Designing a minibinder against a Myxococcia acyl-CoA thioesterase

The target is acyl-CoA thioesterase from Myxococcia, possibly one domain of it: MRHHTQRLRVNFVDTDLSGRIHYTAAMRYFETTEHALMRAVFAELDEERPMLPRVHVEADFKAMLSWEDEIDCTARILKVGRSSLTFGYDVVRSDDGLEVITGKIVAVSVDPRGRSAPLSDGLRAALEKDLAAGIP

The starting minibinder is: GPPPKVKAHVQILKDGEPLQIALYEVKSFEEAEELAERLLKEAKKEYGEDFELRMFARSEDGKKATITATGKDMELEVEYSN

Co-folded model of the target and the binder:
């Protein structure tokens, strides 16, 4: 299954007054990393991107981060369904590998009217490769 | 039951700057060490001697390993902790 790891930095706006990470910051880490993953996938394909609204989001916060910490966020394809994709996420602190956040997002491919539509065979094949986006 | 999975966060670095970063899942700390040895040899082929490898491996039950090596030394240093 395809995966990608992205170096990110915890910005001041990602933290609350206690110094903890806002839960919305985790969604931005996930989205940034997923965008890089999917960009690499679609660079291999001569196909239009489907609309992929998210229908399920979960995250577990396991440790605190400080402003200016460097983190590594990994997005991976966990499952390729008929019309759905399940992404898994891991966020670790770069300097000691501390596990900070884990997450999962389910997206569904839809047609322009919002009805579920099957993923193409080309997209399925690209997502199921056991390959890091940009790293062997 | 099955042993806890191990997540291995790996960086290949040159002068503190990441050349490669990845997160792997393996079945044990023994597999994490085998992975580190494989990645070390691959990095040697790609970067010569001018790199270091840093791996932080952890299991679901909270056990940890820090694994380091350099392209010059090519020998793993492994430190286990809780």
């Amino acid at each position: 299954m395809r995966h990608h790891t992205q170096r990110l930095r915890v910005n001041f706006v990602d933290t609350d007054l206690s110094g903890r990470i806002h839960y919305t910051a985790a969604m931005r880490y996930f989205e940034t990393t997923e965008h890089a993953l999917m960009r690499a996938v679609f660079a291999e394909l001569d196909e239009e991107r489907p609309m992929l609204p998210r229908v399920h989001v979960e995250a577990d916060f396991k440790a605190m981060l400080s402003w200016e910490d460097e983190i590594d966020c990994t997005a991976r394809i966990l499952k390729v369904g008929r019309s759905s994709l399940t992404f898994g996420y891991d966020v670790v602190r770069s300097d000691d590998g501390l596990e900070v956040i884990t997450g999962k997002i389910v997206a569904v491919s839809v047609d322009p009217r919002g009805r579920s539509a099957p993923l193409s065979d080309g997209l399925r094949a690209a997502l199921e490769k056991d390959l890091a986006a940009g790293i062997p | 039951g099955p042993p806890p999975k191990v997540k291995a966060h790996v960086q290949i670095l040159k002068d503190g700057e990441p050349l490669q970063i990845a997160l792997y899942e393996v079945k044990s700390f023994e597999e994490a060490e085998e992975l580190a040895e494989r990645l070390l040899k691959e990095a040697k082929k790609e970067y010569g001697e001018d790199f270091e490898l840093r791996m932080f491996a952890r299991s679901e039950d909270g056990k940890k390993a820090t694994i380091t090596a350099t392209g010059k030394d090519m020998e793993l240093e492994v430190e286990y902790s809780n």

All structures and changes in binding described here are computed predictions, not measurements.

Problem: How does the starting design, the first reference, respond to I21->N and R58->Y?

Solution: The variant underperforms in silico. On binder strand 2, I21 rests against target T5, R7 and D72; asparagine hydrogen-bonds to D72 but loses R7. On strand 3, Y58 keeps the arginine's hydrogen bond to the target G97 backbone but not its packing against G97 and L98. Binder Q11 and L23 also lose hydrogen bonds, so the new polar contact probably cannot cover the losses.

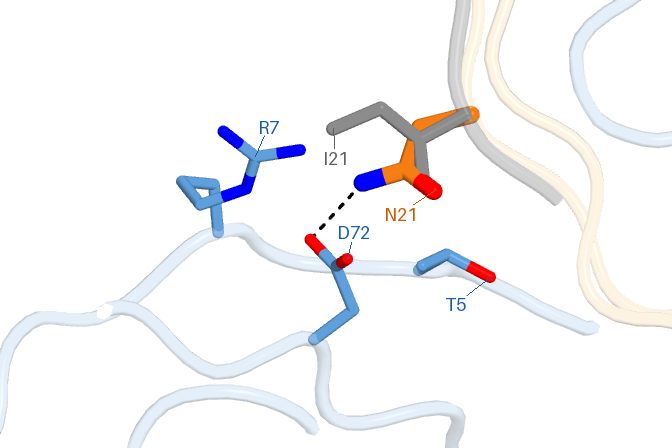
I21->N with target T5, R7 and D72, showing the old side chain in gray, the new one in orange and target residues in blue. Here and below, any dashes link polar atoms that lie close in one sampled model; the text follows the consensus of the predictions, so the two can differ.

Problem: What do H9->I and R58->L do?

Solution: They are predicted to diminish binding greatly, and the variant cannot be placed reliably. H9, on binder strand 1, had hydrogen-bonded to target D72 and touched V92 and S94. Neither aliphatic replacement can form side-chain hydrogen bonds, a plausible handicap on this polar surface.

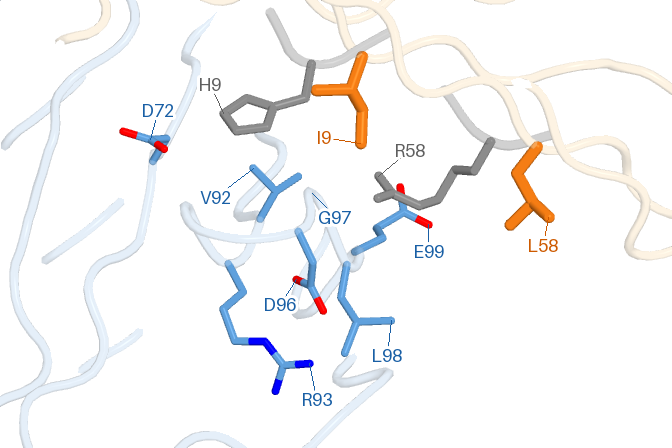
H9->I and R58->L with target D72, V92, R93 and D96 to E99.

Problem: What follows from H9->L, Q11->L and R54->Y?

Solution: The result is far inferior by the score, with no dependable binding geometry. Binder Q11 had hydrogen-bonded to target R7 and the S94 backbone, while R54, on strand 3, had no stable contact. Two leucines may strip strand 1 of polar groups it needs.

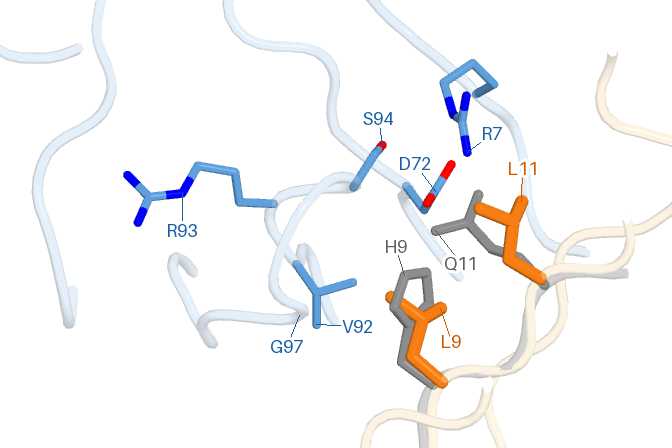
H9->L and Q11->L, overlaid on the earlier design's pose, with target R7, D72, V92 to S94 and G97.

Problem: How do K7->I, L23->M and R58->M fare?

Solution: The predicted effect is strongly negative, and the complex is uncertain. K7, on binder strand 1, had formed salt bridges with target D90 and E99, which isoleucine cannot do. L23, on strand 2, had nestled against target T74 and D90. Removing two positive charges near an acidic patch is a likely cause, though no substitution is tested alone.

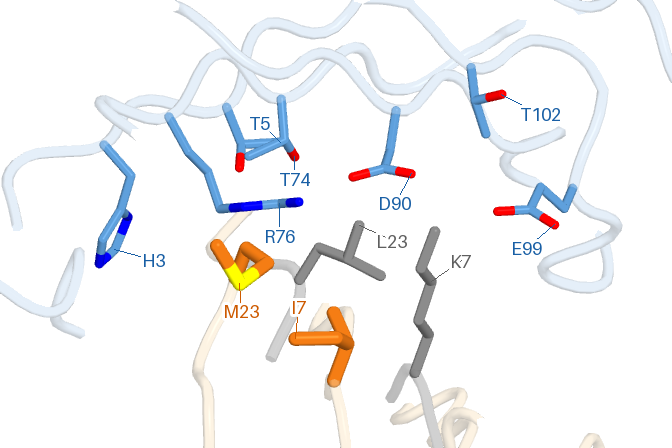
L23->M and K7->I with target H3, T5, T74, R76, D90, E99 and T102.

Problem: What happens with Q20->S, Y47->F and M55->L?

Solution: This variant outperforms the reference in silico. On binder strand 2, Q20 lay against target I135, whereas the smaller serine hydrogen-bonds to the backbone of P136. F47, on helix 1, now meets I135, as do binder I12 and E42, and binder A22 reaches P136. L55 makes no lasting target contact. Together the substitutions seem to give the target's nonpolar C-terminal end a better seat, and all three carry forward into the new reference.

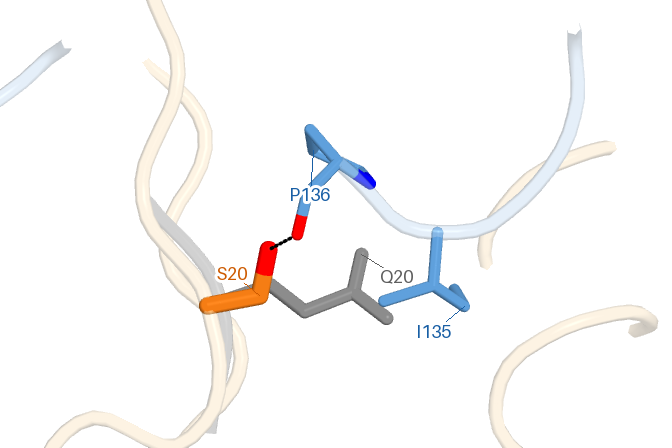
Q20->S with target I135 and P136.

Problem: What comes of I12->M and L23->V?

Solution: Predicted binding drops sharply. On binder strand 1, M12 loses the isoleucine's contact with target I135. V23 retains the backbone hydrogen bond to target R76 but no longer reaches T74 or D90, presumably because valine is a carbon shorter. Binder S20 and A22 also let go of target P136, so both the strand face and the tail are held less closely.

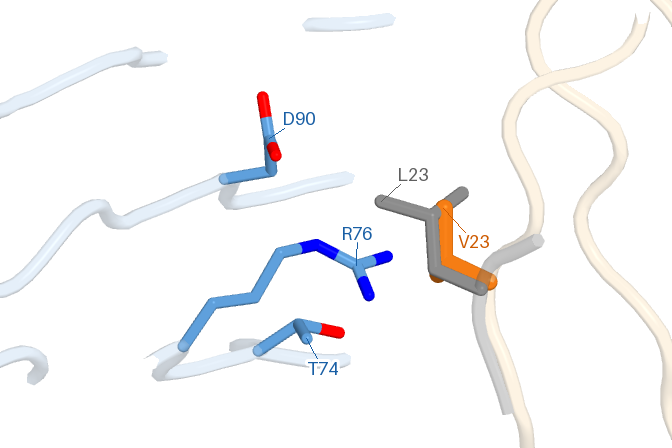
L23->V with target T74, R76 and D90.

Problem: How does the reference take E46->Q and F56->L?

Solution: The variant is markedly inferior by the score. Binder position 46, on helix 1, only grazes target I135 either way. On strand 3, F56 spans target D95, D96 and G97, while leucine reaches just D96. A flat ring probably covers this loop better than a branched chain. Binder H9, I12 and L23 lose packing too.

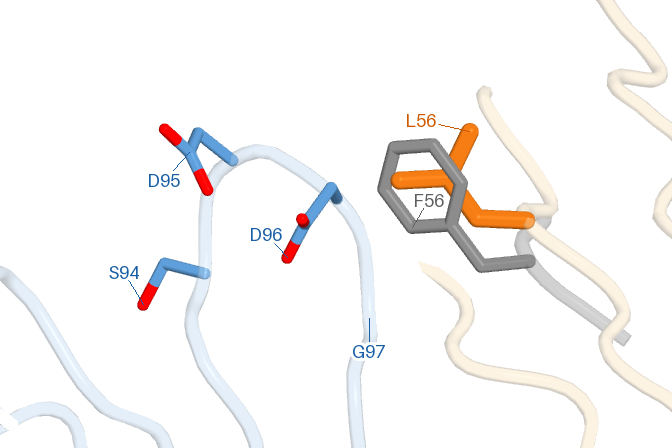
F56->L with target S94 to G97.

Problem: What is the effect of K7->R, H9->K and S20->A?

Solution: It is predicted to be strongly negative, and no trustworthy arrangement emerges. Binder R7 keeps the positive charge and K9 adds one, so charge alone does not appear sufficient near target D90, E99 and D72. Alanine also lacks the hydroxyl of binder S20. Which change matters most is unresolved.

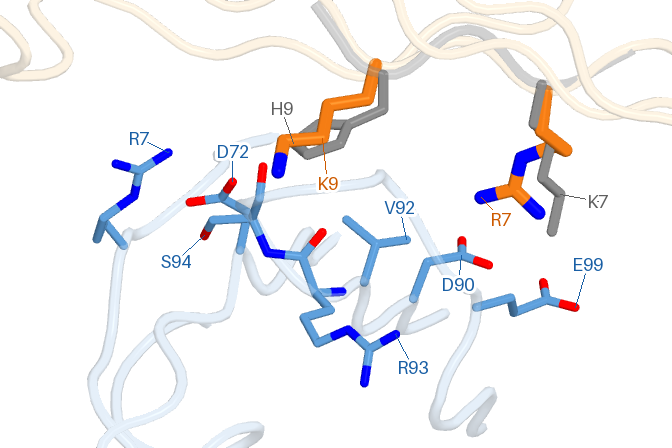
H9->K and K7->R, overlaid on the earlier design's pose, with target R7, D72, D90, V92 to S94 and E99.

Problem: Where do R38->H, F56->M and R58->K lead?

Solution: The variant underperforms by a wide margin in silico. On binder helix 1, H38 turns a glancing contact into packing and a backbone hydrogen bond with target A133. However, M56 touches only target D96, as leucine did. Binder R58 had a salt bridge to target E99 and a hydrogen bond to the G97 backbone, and lysine holds neither. The loop may need phenylalanine's breadth and arginine's reach.

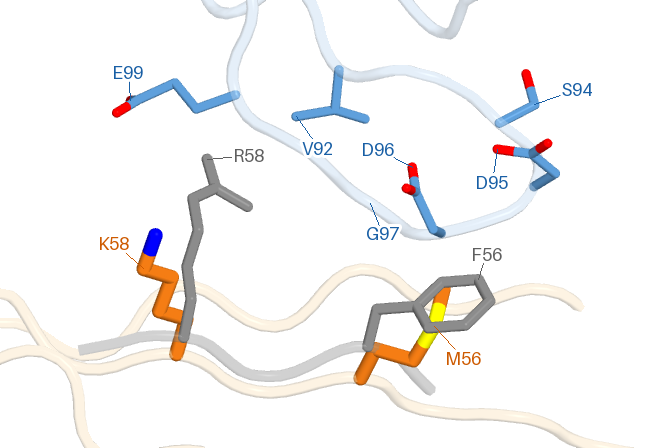
F56->M and R58->K with target V92, S94 to G97 and E99.

Problem: What about K7->E, S20->G and R58->E?

Solution: These are predicted to diminish binding severely, leaving the binder's placement unclear. Its K7 and R58 had paired with target acids, so glutamates would be expected to repel D90 and E99. Glycine also removes the serine side chain beside target P136 and may loosen strand 2.

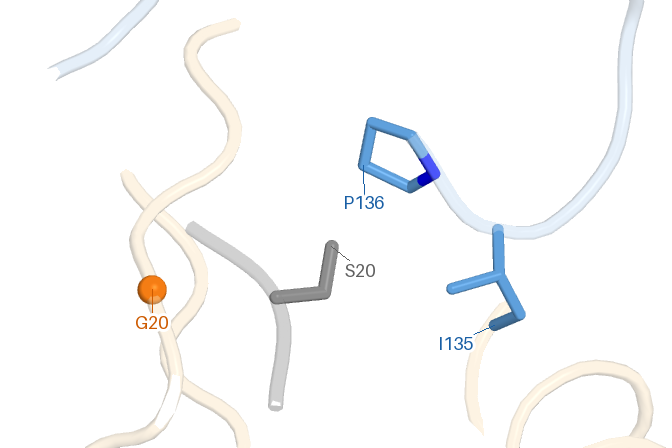
S20->G, overlaid on the earlier design's pose, with target I135 and P136.

Problem: How do I21->L and T70->D perform?

Solution: The pair is predicted to boost binding. Binder L21 touches the same target T5, R7 and D72 as isoleucine, and position 70, on strand 4, has no stable contact before or after. Binder R58 trades its salt bridge with target E99 for one with D96, adding a hydrogen bond to that residue's backbone. Leucine may fit slightly differently, but the contacts do not clearly explain the gain. Both substitutions join the reference.

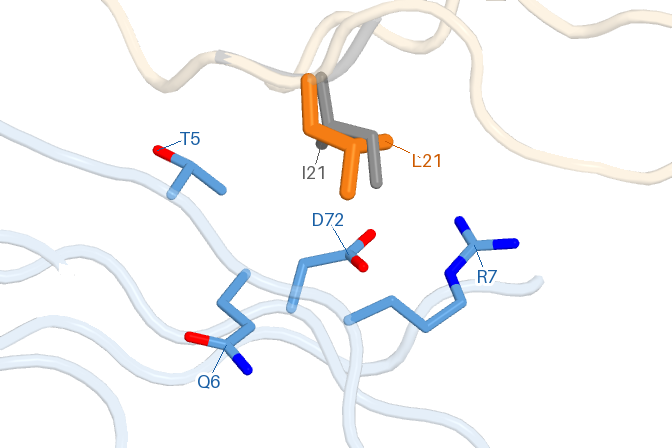
I21->L with target T5, Q6, R7 and D72.

Problem: What do Y24->N, R38->Y and L39->I bring?

Solution: The outcome is far inferior by the score, without a reliable model of the complex. Binder Y24, on strand 2, and R38 and L39, on helix 1, only brush the target's tail, G134 to P136. Such light contacts do not explain the loss; the substitutions may disturb how the binder's helix sits on its sheet.

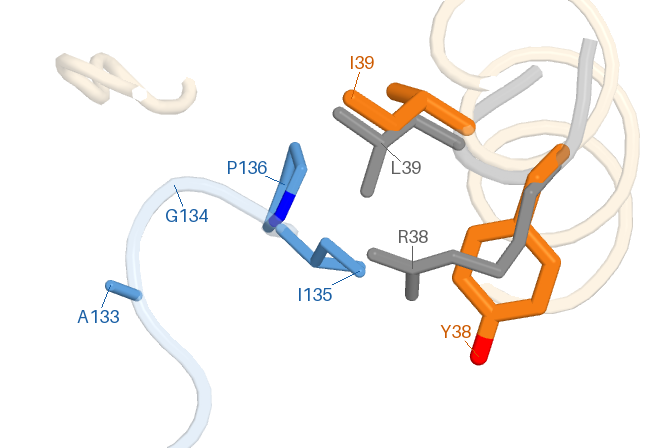
L39->I and R38->Y with target A133 to P136.

Problem: What is the result of E25->Y, K27->E and E33->K?

Solution: The predicted effect is positive. E25, on binder strand 2, had no stable contact, whereas tyrosine lies against target R76. Aromatic rings pair well with arginine, and this substitution also removes an acid that sat near target D90 in the starting design. Binder E27, in a loop, and K33, on helix 1, make no steady target contact. Binder Q11 switches its hydrogen bond from target R7 to D72, which H9 releases. All three substitutions enter the reference, with Y25 a plausible but unproven source of the gain.

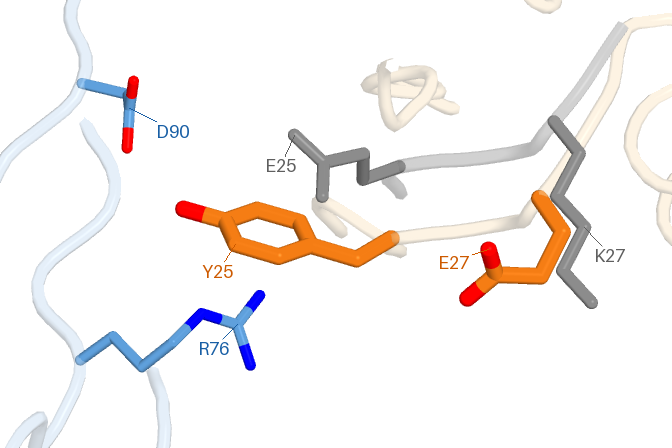
E25->Y and K27->E with target R76 and D90.

Problem: How does the design handle L23->F, F47->Y and R54->K?

Solution: It underperforms heavily in silico. Binder F23 touches target T74 and R76 but leaves D90, and its backbone hydrogen bond moves from R76 to H3. Binder K7 ends up near the like charge of target R76, suggesting that the larger ring shifts the interface. Y47 still meets target I135. Binder R54 by now hydrogen-bonds to the target D95 backbone, a link that lysine loses.

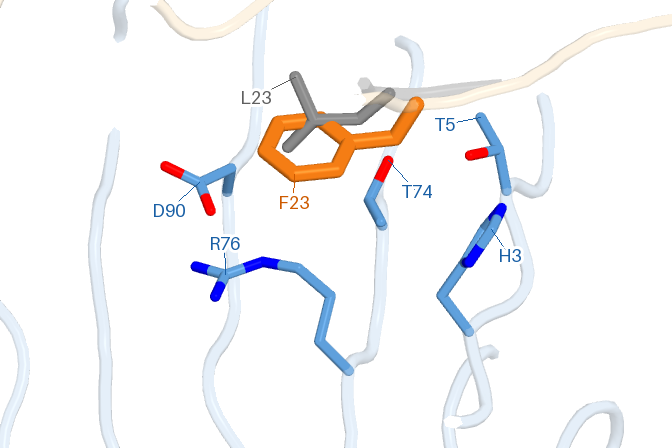
L23->F with target H3, T5, T74, R76 and D90.

Problem: What changes with K7->Y, A43->L and E46->A?

Solution: Predicted binding falls steeply, and the binder finds no convincing position. Tyrosine cannot reproduce binder K7's salt bridges to target D90 and E99. Binder A43 and E46, on helix 1, only skim target I135, and the bulkier L43 might crowd that spot.

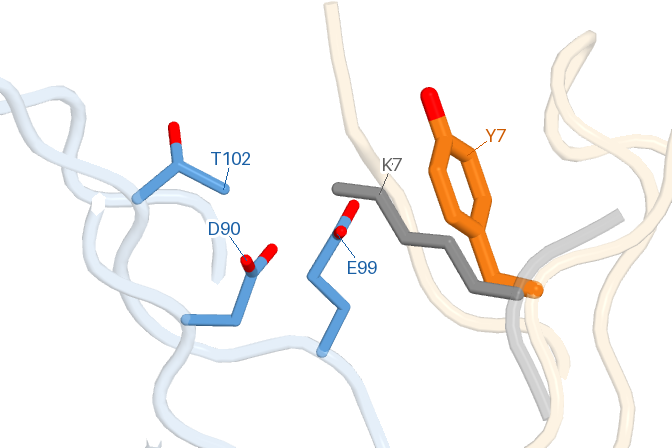
K7->Y, overlaid on the earlier design's pose, with target D90, E99 and T102.

Problem: How do Y25->Q and R54->K compare with the reference?

Solution: The variant is much inferior by the score. Binder Q25 loses the ring's contact with target R76, and K54 again fails to hold the target D95 backbone. Binder H9 regains target D72 as Q11 gives it up. The loss suggests a role for the tyrosine, the arginine or both.

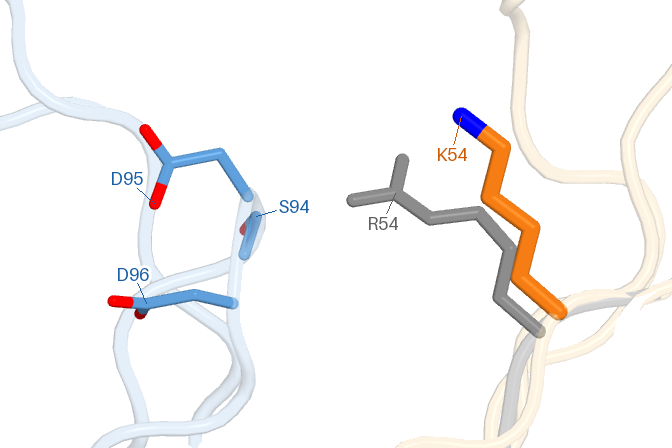
R54->K with target S94, D95 and D96.

The best design overall carries Q20->S, I21->L, E25->Y, K27->E, E33->K, Y47->F, M55->L and T70->D. It far outperforms the start in silico and has a confidently modelled interface. Its sequence is: GPPPKVKAHVQILKDGEPLSLALYYVESFEEAKELAERLLKEAKKEFGEDFELRLFARSEDGKKATITADGKDMELEVEYSN

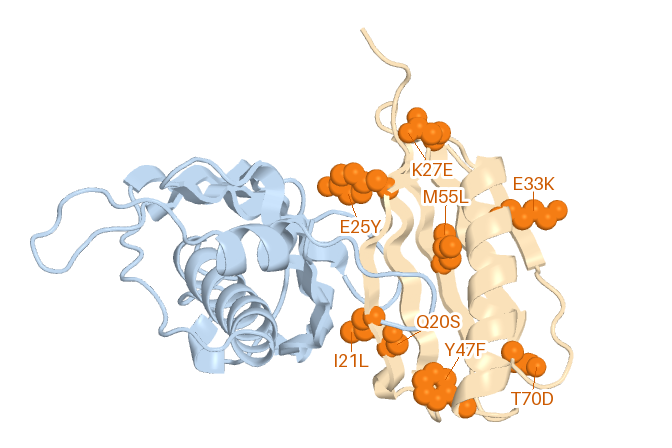
The whole final complex, with the target in pale blue, the binder in pale orange and side chains that differ from the start as orange spheres.

Against the target's strands, the predictions favor lysine at binder position 7 for target D90 and E99, with histidine at 9 by V92 and glutamine at 11 bonding to D72 and the S94 backbone. Beside these, they favor leucine at binder 21 over target T5 to R7 and D72, leucine at 23 against T74 and D90, and tyrosine at 25 on R76.

At the target's loop from D95 to E99, the preferred binder residues are phenylalanine at 56 flanked by arginines at 54 and 58. The target's terminal I135 and P136 appear to want a largely nonpolar seat, provided by binder I12, A22 and F47 with help from E42.

The predictions disfavor variants that replace binder K7 or H9, resize L23, remove the ring at 56 or exchange either flanking arginine, even for lysine. Because substitutions always come in groups, these preferences are inferences from combined changes.